# Minibinder design against a cyanobacterial PAS fold-4 protein

The target is a PAS fold-4 domain-containing protein from Cyanobacteriota, and the sequence shown may be just one domain of it. The site spans an exposed strand edge and the neighbouring face of the sheet. All structures and binding outcomes here come from computation, not experiment.

Target sequence: MIRLLSKGQVQTIAGILIVDSNRRMVSLNRKFIDMWDVPQQIIVSQNEEKALELASLLVEDANSFLNSVAKLYIHTELEIYDTIKLKDGRMFERHSRPQWLENKNVGRIWRFREITECNCSLEVTAIEKKLLLFPANYQVK

Starting binder, 70 residues: DDEKKEEAIKYVVKELKEEYGVDLTEDELEEVKEELIKDDDYIIFGSNDLESYFLVYKALITEKIEEENQ

Backbone model:
Amino acid sequence: MIRLLSKGQVQTIAGILIVDSNRRMVSLNRKFIDMWDVPQQIIVSQNEEKALELASLLVEDANSFLNSVAKLYIHTELEIYDTIKLKDGRMFERHSRPQWLENKNVGRIWRFREITECNCSLEVTAIEKKLLLFPANYQVK
Amino acid sequence: DDEKKEEAIKYVVKELKEEYGVDLTEDELEEVKEELIKDDDYIIFGSNDLESYFLVYKALITEKIEEENQ
Repeated sequence: MIRLLSKGQVQTIAGILIVDSNRRMVSLNRKFIDMWDVPQQIIVSQNEEKALELASLLVEDANSFLNSVAKLYIHTELEIYDTIKLKDGRMFERHSRPQWLENKNVGRIWRFREITECNCSLEVTAIEKKLLLFPANYQVK
Repeated sequence: DDEKKEEAIKYVVKELKEEYGVDLTEDELEEVKEELIKDDDYIIFGSNDLESYFLVYKALITEKIEEENQ
């Protein structure tokens, strides 16, 4: 069944990537794989840097995209909330925050949600003014 | 290692209460975690340490909490 997106409808499903302190992808969901067209060999490798390189080919401003991620892995305490414009016209809301277990950084969560026109004009404006916090980790089935 | 999984669950229970006001027993957290893995189609890579279990378990549950608050 094809679902028509109506005006004002909010997409609640997020693409999630969880990375440990060694930049290994320890968990991700199907939504993330679909949003970023992640190849299976990259998933099996757990290599976040390689996934990032391939993802950069999809974004309009690859250098800004890559630099923002590099900053977060240098300044591991930082959280961000921003938007990413893709070459195909899609826009993603991005949230990222570190994860701590008793004062030790154990990893970082990345959350991506696709923004629609109705979503963007009404609810994204309110959301973009907030900094949001998110967490970490999984096992392979 | 079941001992590390159990320890990780205890840390997640504590954090959910302190940061989200969510009061789950360890058994309830385990049930919610298993349901989320099935429903949201997550791939989980195996690891045998406390930090990895904590990272994954916390993320699964807190993402669901954030999704429901939208």

The binder has three helices and a short strand, which pairs with the target's edge while helix 3 lies across the sheet. Swaps always refer to the binder, and each variant is made from the parent sequence, the best design so far.

## The binder strand and its flanks

Summary for D40→I + A59→S + E67→K: a neutral change in predicted binding. S59 keeps alanine's contact with target I18 and adds a hydrogen bond to target Q99. The other two positions lose only glancing contacts. The pose shifts, and the extra bond brings no net gain.

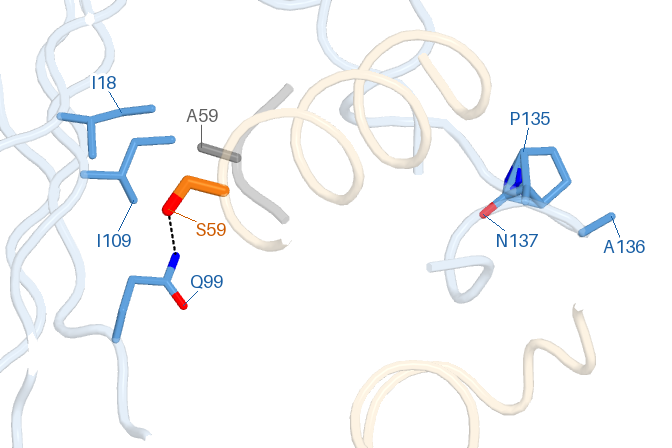
A59→S near target I18, Q99 and I109, with the old side chain gray, the new one orange and target residues blue. In every panel, a dashed line is a polar contact in that particular model; the text counts only contacts that most of the models share.

Binding is evaluated for D41→L + F45→K + E66→K, which hurts it in the prediction. L41 gives up a salt bridge and backbone bond to target R30 and moves onto target I16, L28 and N29, as the strand pairing slips by one residue. K45 loses phenylalanine's hold on target V26 and I43, and K66 puts positive charge beside target R111. Any of these could contribute.

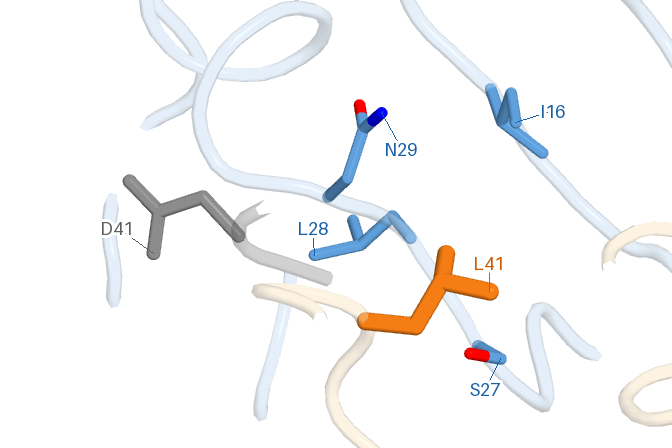
D41→L near target I16, L28 and N29, with the old binder laid onto the new pose.

Annotation for E35→K + I44→V: predicted to enhance affinity. Position 35 has no steady target contact before or after, and position 44 only grazes target V26 and S27. The pose shifts and binder F45 reaches target M25, but the swapped residues' own contacts do not explain the gain. This variant becomes the parent sequence.

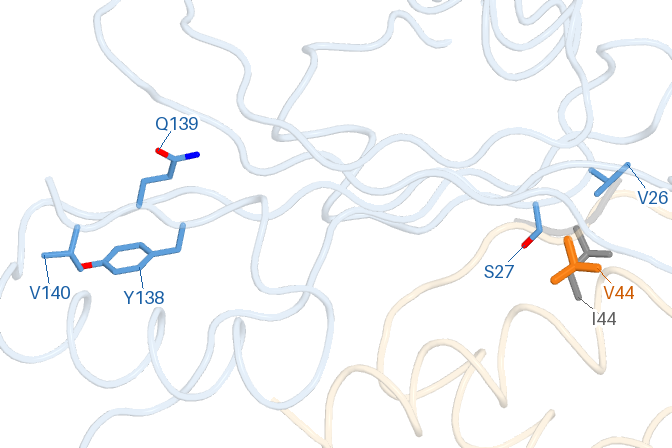
I44→V beside target V26 and S27.

As a result of D40→L + E63→N + K64→Y, predicted affinity increases. L40 lies against target V10, Q11 and T12, which aspartate did not reach. Y64 replaces an unengaged lysine, packing against target M1 and L4 and hydrogen-bonding to K7. N63 keeps target I16 but loses I109 and the R111 salt bridge.

Binder V22, L24 and E31 also meet the target's N-terminal segment in the shifted pose. Burying its hydrophobic side chains probably outweighs the lost charge pair. All three swaps carry forward.

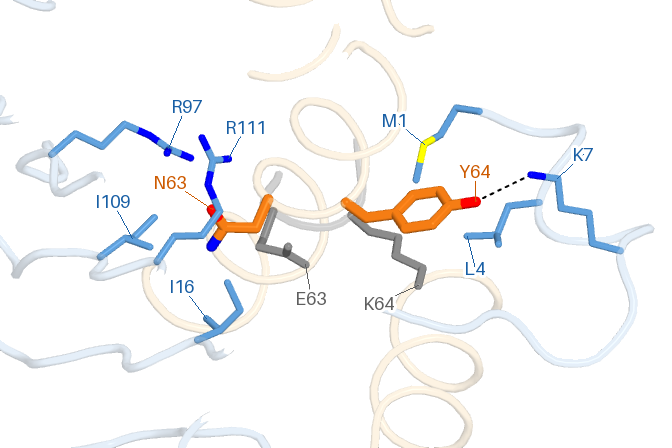
E63→N + K64→Y among target M1, L4, K7, I16 and R111.

## The strand edge and the sheet face

Modelling of Y42→H + T62→Y against the target places it far below the parent sequence. H42 retains tyrosine's contacts with target I16, L28 and N29 and adds a hydrogen bond to S27. The bulky Y62 loses threonine's hydrogen bond to target R97. The pose moves, and binder V22, L24 and V32 release the target's N-terminal segment, which may account for much of the drop.

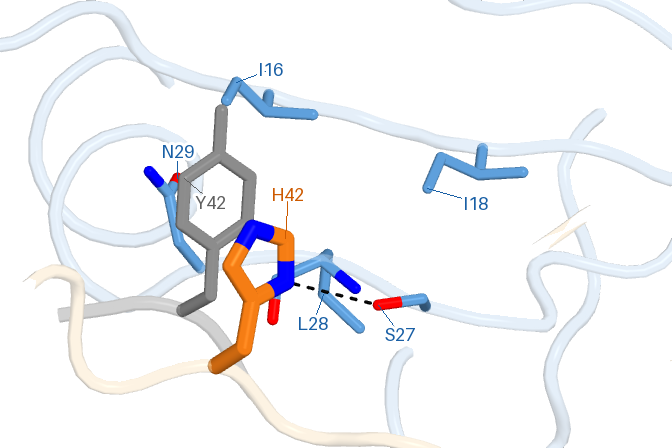
Y42→H beside target I16, S27, L28 and N29.

Predicted binding after V56→M + I61→F: greatly reduced. V56 rests on target V26 and S27, whereas M56 finds no steady partner, and F61 loses a faint contact with target M1. The larger side chains may fit poorly here. New salt bridges form to target R97 and R113, but contacts with M1 and L5 disappear.

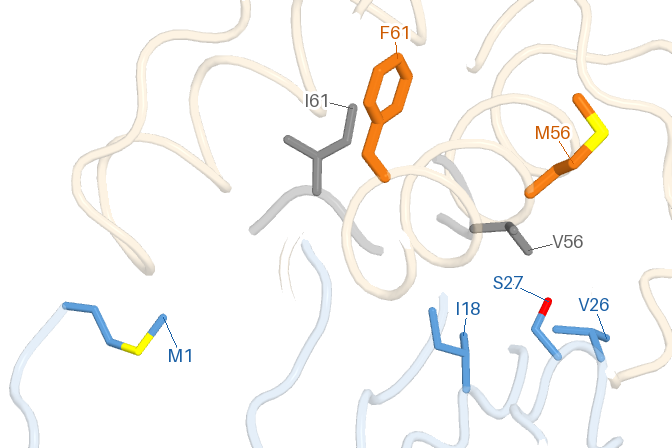
V56→M + I61→F near target M1, I18, V26 and S27.

Summary for E28→L + Y42→F: a large predicted setback. L28 loses glutamate's contact with target I2, and other binder residues let go of target M1 and L5. F42 touches the same three residues as tyrosine, so its contacts reveal no cost for removing the hydroxyl.

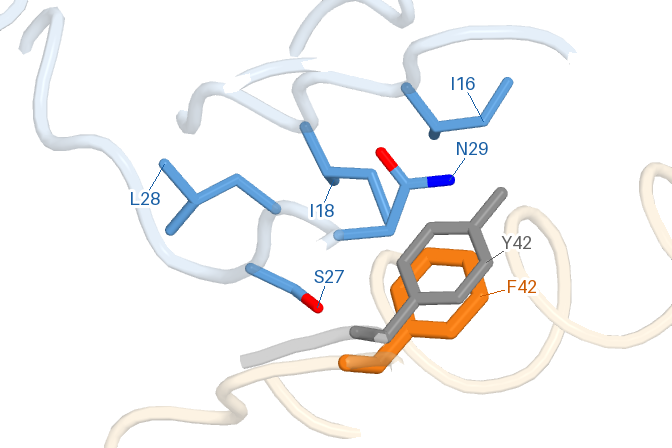
Y42→F with target I16, L28 and N29.

Binding is evaluated for F54→A + E67→Q, which the model expects to hurt badly. F54 covers target W100, L101 and V106, while alanine reaches only L101, probably leaving hydrophobic surface exposed. Q67 trades hydrogen bonds with target T12 and the I13 backbone for one with R113. Contacts with target M1 and L5 are lost too.

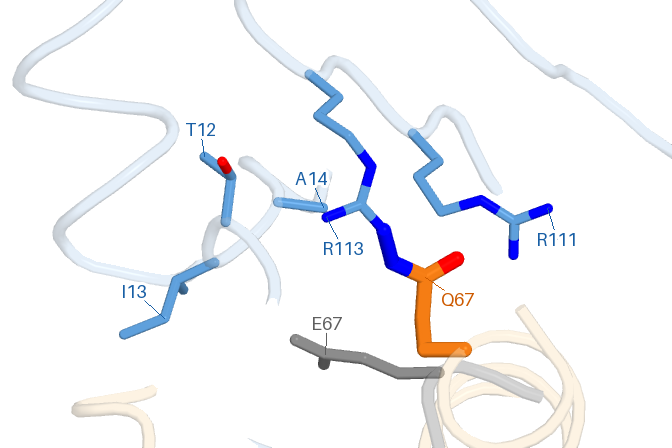
E67→Q among target T12, I13 and R113.

## Helix 2, helix 3 and the connecting strand

Annotation for K35→S + L36→W + L40→Q: strongly affinity-reducing in the prediction. In the parent sequence, K35 now bonds to the backbone of target K7 and G8, K35 and L36 lean on target L4, and L40 covers target V10 to T12. None of the replacements holds a steady contact. This stretch of the target seems to need both reach and well-fitted nonpolar partners.

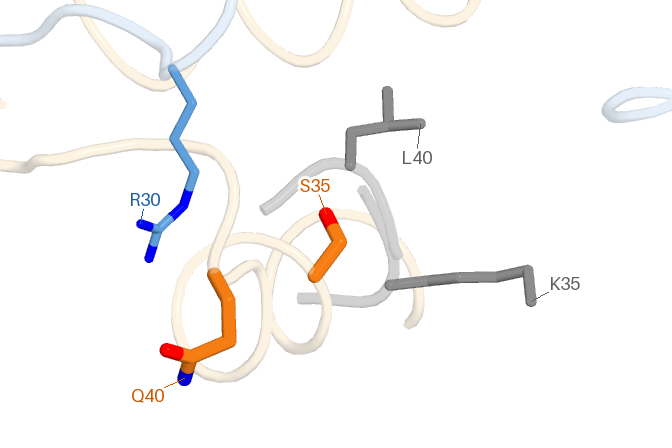
K35→S + L40→Q with target R30, the old binder laid onto the new pose.

As a result of F54→Y + L60→Q, computed affinity decreases sharply. Y54 keeps target L101 and V106 and exchanges packing on W100 for a hydrogen bond to its backbone. Q60 loses a slight contact with target I18. Added polarity may suit this hydrophobic face poorly, and the shifted pose also sheds contacts with target M1 and L5.

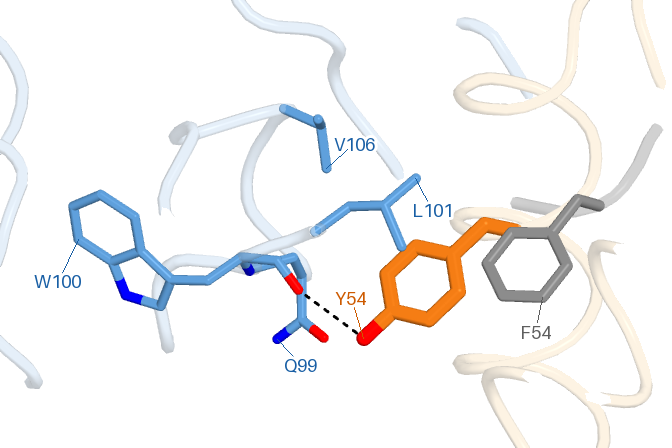
F54→Y beside target Q99, W100, L101 and V106.

Modelling of Y42→F + N63→E + I65→V places it below the parent sequence. F42 again preserves its neighbours. E63 restores the salt bridge to target R111 but leaves I16, and the shorter V65 no longer reaches target M1. Other contacts with M1 and L5 go as well, suggesting that the charge pair cannot replace that packing.

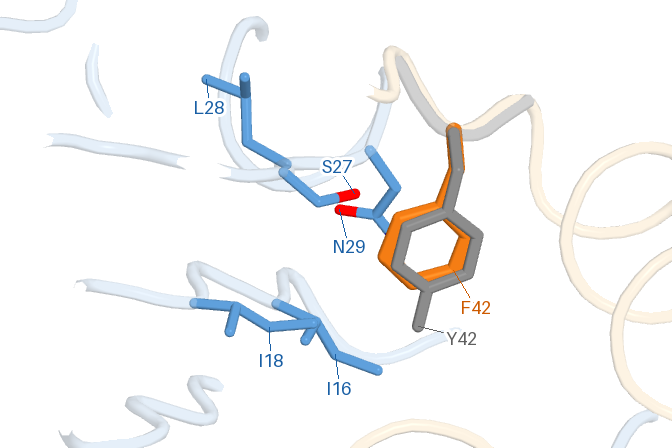
Y42→F next to target I16, S27, L28 and N29.

Predicted binding after D41→G + Y64→F: essentially unchanged. G41 keeps the backbone bond to target R30 without the salt bridge. F64 stays on target L4 and picks up V10, while losing M1 and the hydrogen bond to K7. Both polar interactions appear dispensable in this combination. The parent sequence stays as it is.

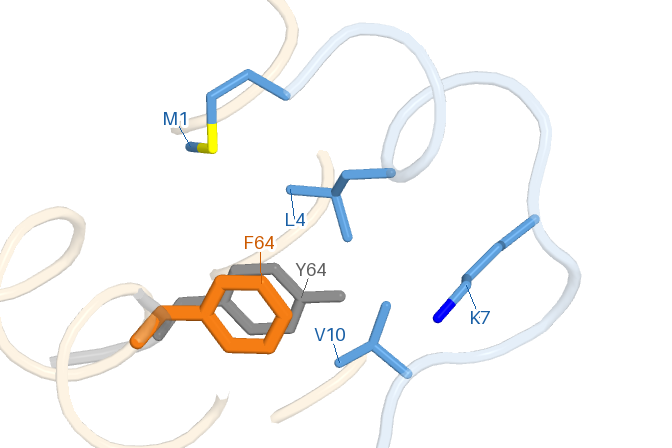
Y64→F among target M1, L4, K7 and V10.

## Helix 3 and the loops

Summary for F45→M + L55→F + K58→R: a severe predicted setback, with no reliable binding pose. In the parent sequence, L55 nests among target I18, D20, Q99, V106 and G107, F45 sits on the strand edge, and K58 only brushes target Q99 and W100. A ring may be too large at 55, but there are no trustworthy new contacts to check.

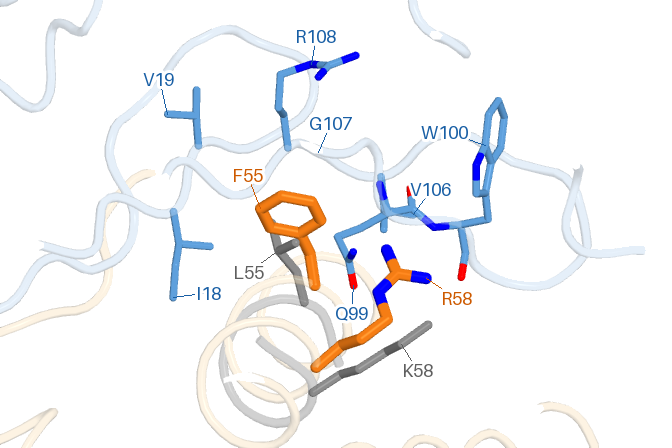
L55→F + K58→R near target I18, Q99, W100 and V106, with the variant laid onto the earlier pose.

Binding is evaluated for D41→G + V56→I + K58→F, which is predicted to help. F58 packs against target Q99, which lysine only skimmed, and I56 keeps target V26 while leaving S27. G41 retains its backbone bond to target R30, and binder L40 gains one, perhaps through glycine's flexibility. D41→G appeared earlier in a neutral variant, so 56 and 58 are plausible contributors, though neither is isolated. This becomes the parent sequence.

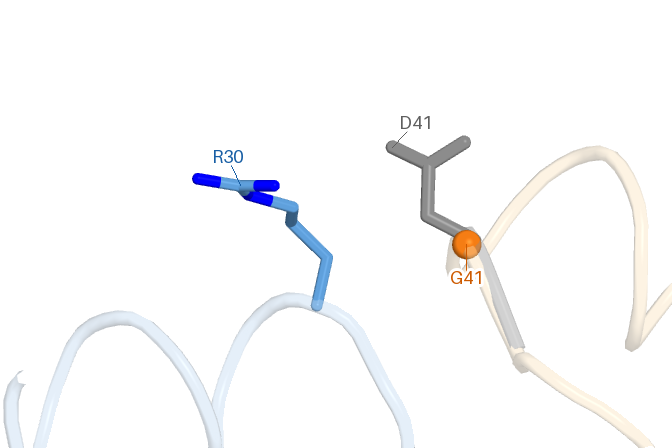
D41→G beside target R30.

Annotation for F45→L + F54→M: predicted to reduce affinity greatly. L45 keeps the backbone bond to target V26 and gains M25 and L28, though it loses target V44. M54 holds target L101 but not Q99. As the pose shifts, binder Y11 leaves target L101 and E102. The flat rings may fix the orientation better than aliphatic chains do.

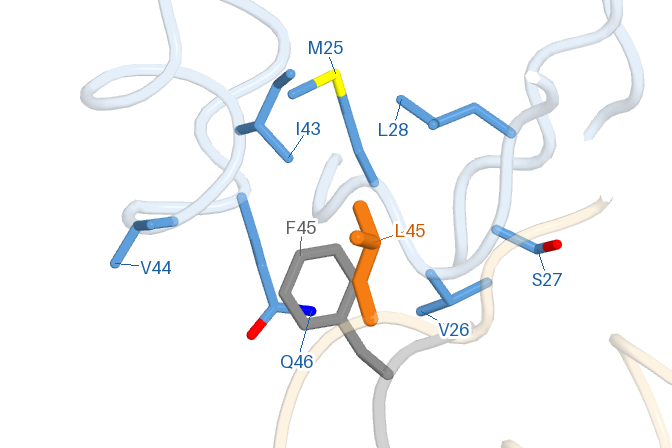
F45→L among target M25, V26, L28, I43, V44 and Q46.

As a result of G46→L + E51→D + F58→H, expected affinity holds. Position 46 stays clear of the target. D51 preserves the salt bridge to target K104 and the contact with V106, so either acid seems to serve. H58 hydrogen-bonds to target Q99 instead of packing against it. These swaps are not carried forward.

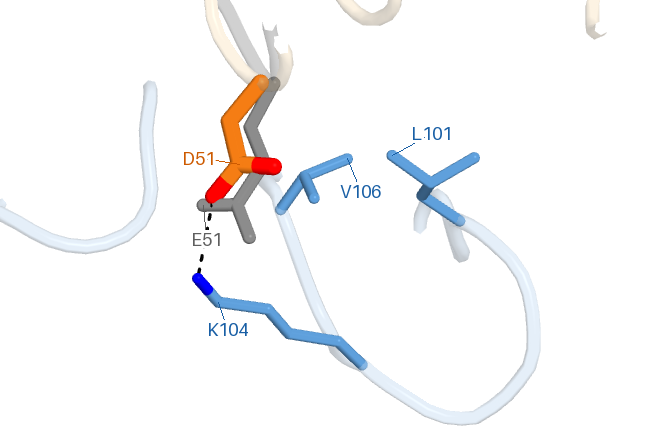
E51→D near target L101, K104 and V106.

Modelling of V22→I + L55→W places it far below the parent sequence, with no dependable pose. V22 touches target M1 in the parent, and isoleucine adds just one carbon. Tryptophan is the likelier cause, since the pocket around L55 looks snug and both variants with a ring there lose their pose.

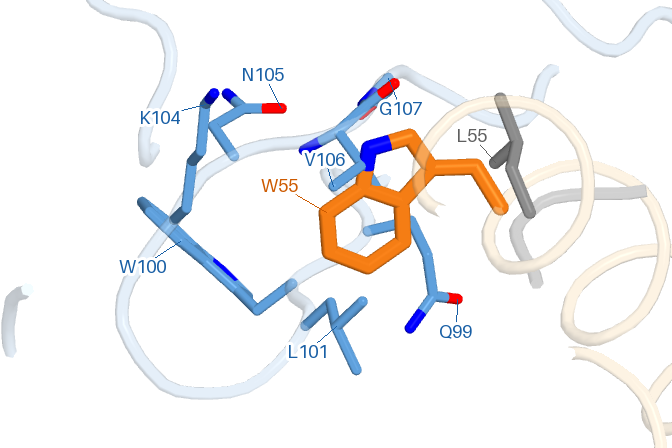
L55→W near target Q99, W100, V106 and G107, with the variant laid onto the earlier pose.

## The whole interface

The best design carries E35→K + D40→L + D41→G + I44→V + V56→I + K58→F + E63→N + K64→Y. Its predicted binding is far better than that of the start, and its interface is modelled with confidence.

Final binder: DDEKKEEAIKYVVKELKEEYGVDLTEDELEEVKEKLIKDLGYIVFGSNDLESYFLIYFALITNYIEEENQ

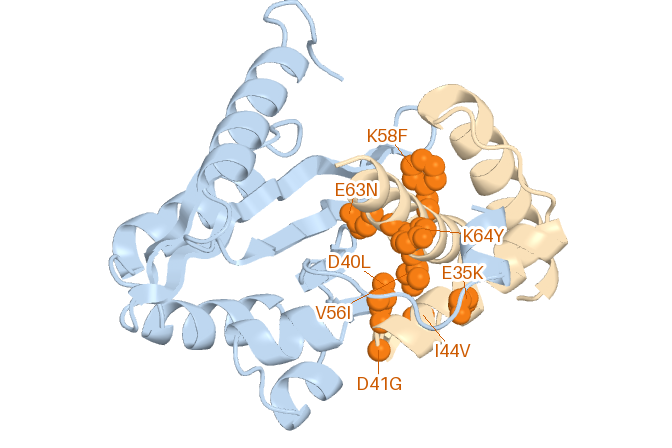
The final complex, with the target pale blue, the binder pale orange and side chains that differ from the start as orange spheres.

Because swaps come in groups, preferences at single positions remain inferences. At the strand edge, the predictions favor backbone bonds from binder 40, 41, 43 and 45 to target V26, S27, L28 and R30, with tyrosine at 42 and phenylalanine at 45. On the sheet, they favor phenylalanine at 54, leucine at 55, a branched hydrophobic residue at 56, a ring at 58 facing target Q99, and an acid at 51 facing target K104.

The target's N-terminal segment is best served by nonpolar binder residues at 22, 24, 32, 36, 40 and 65, lysine at 35 and an aromatic at 64. Most variants that loosen this patch fare much worse, even when the swaps lie elsewhere. The predictions argue against rings at 55, replacing F45 or F54, and trading hydrophobic packing for an extra salt bridge or hydrogen bond.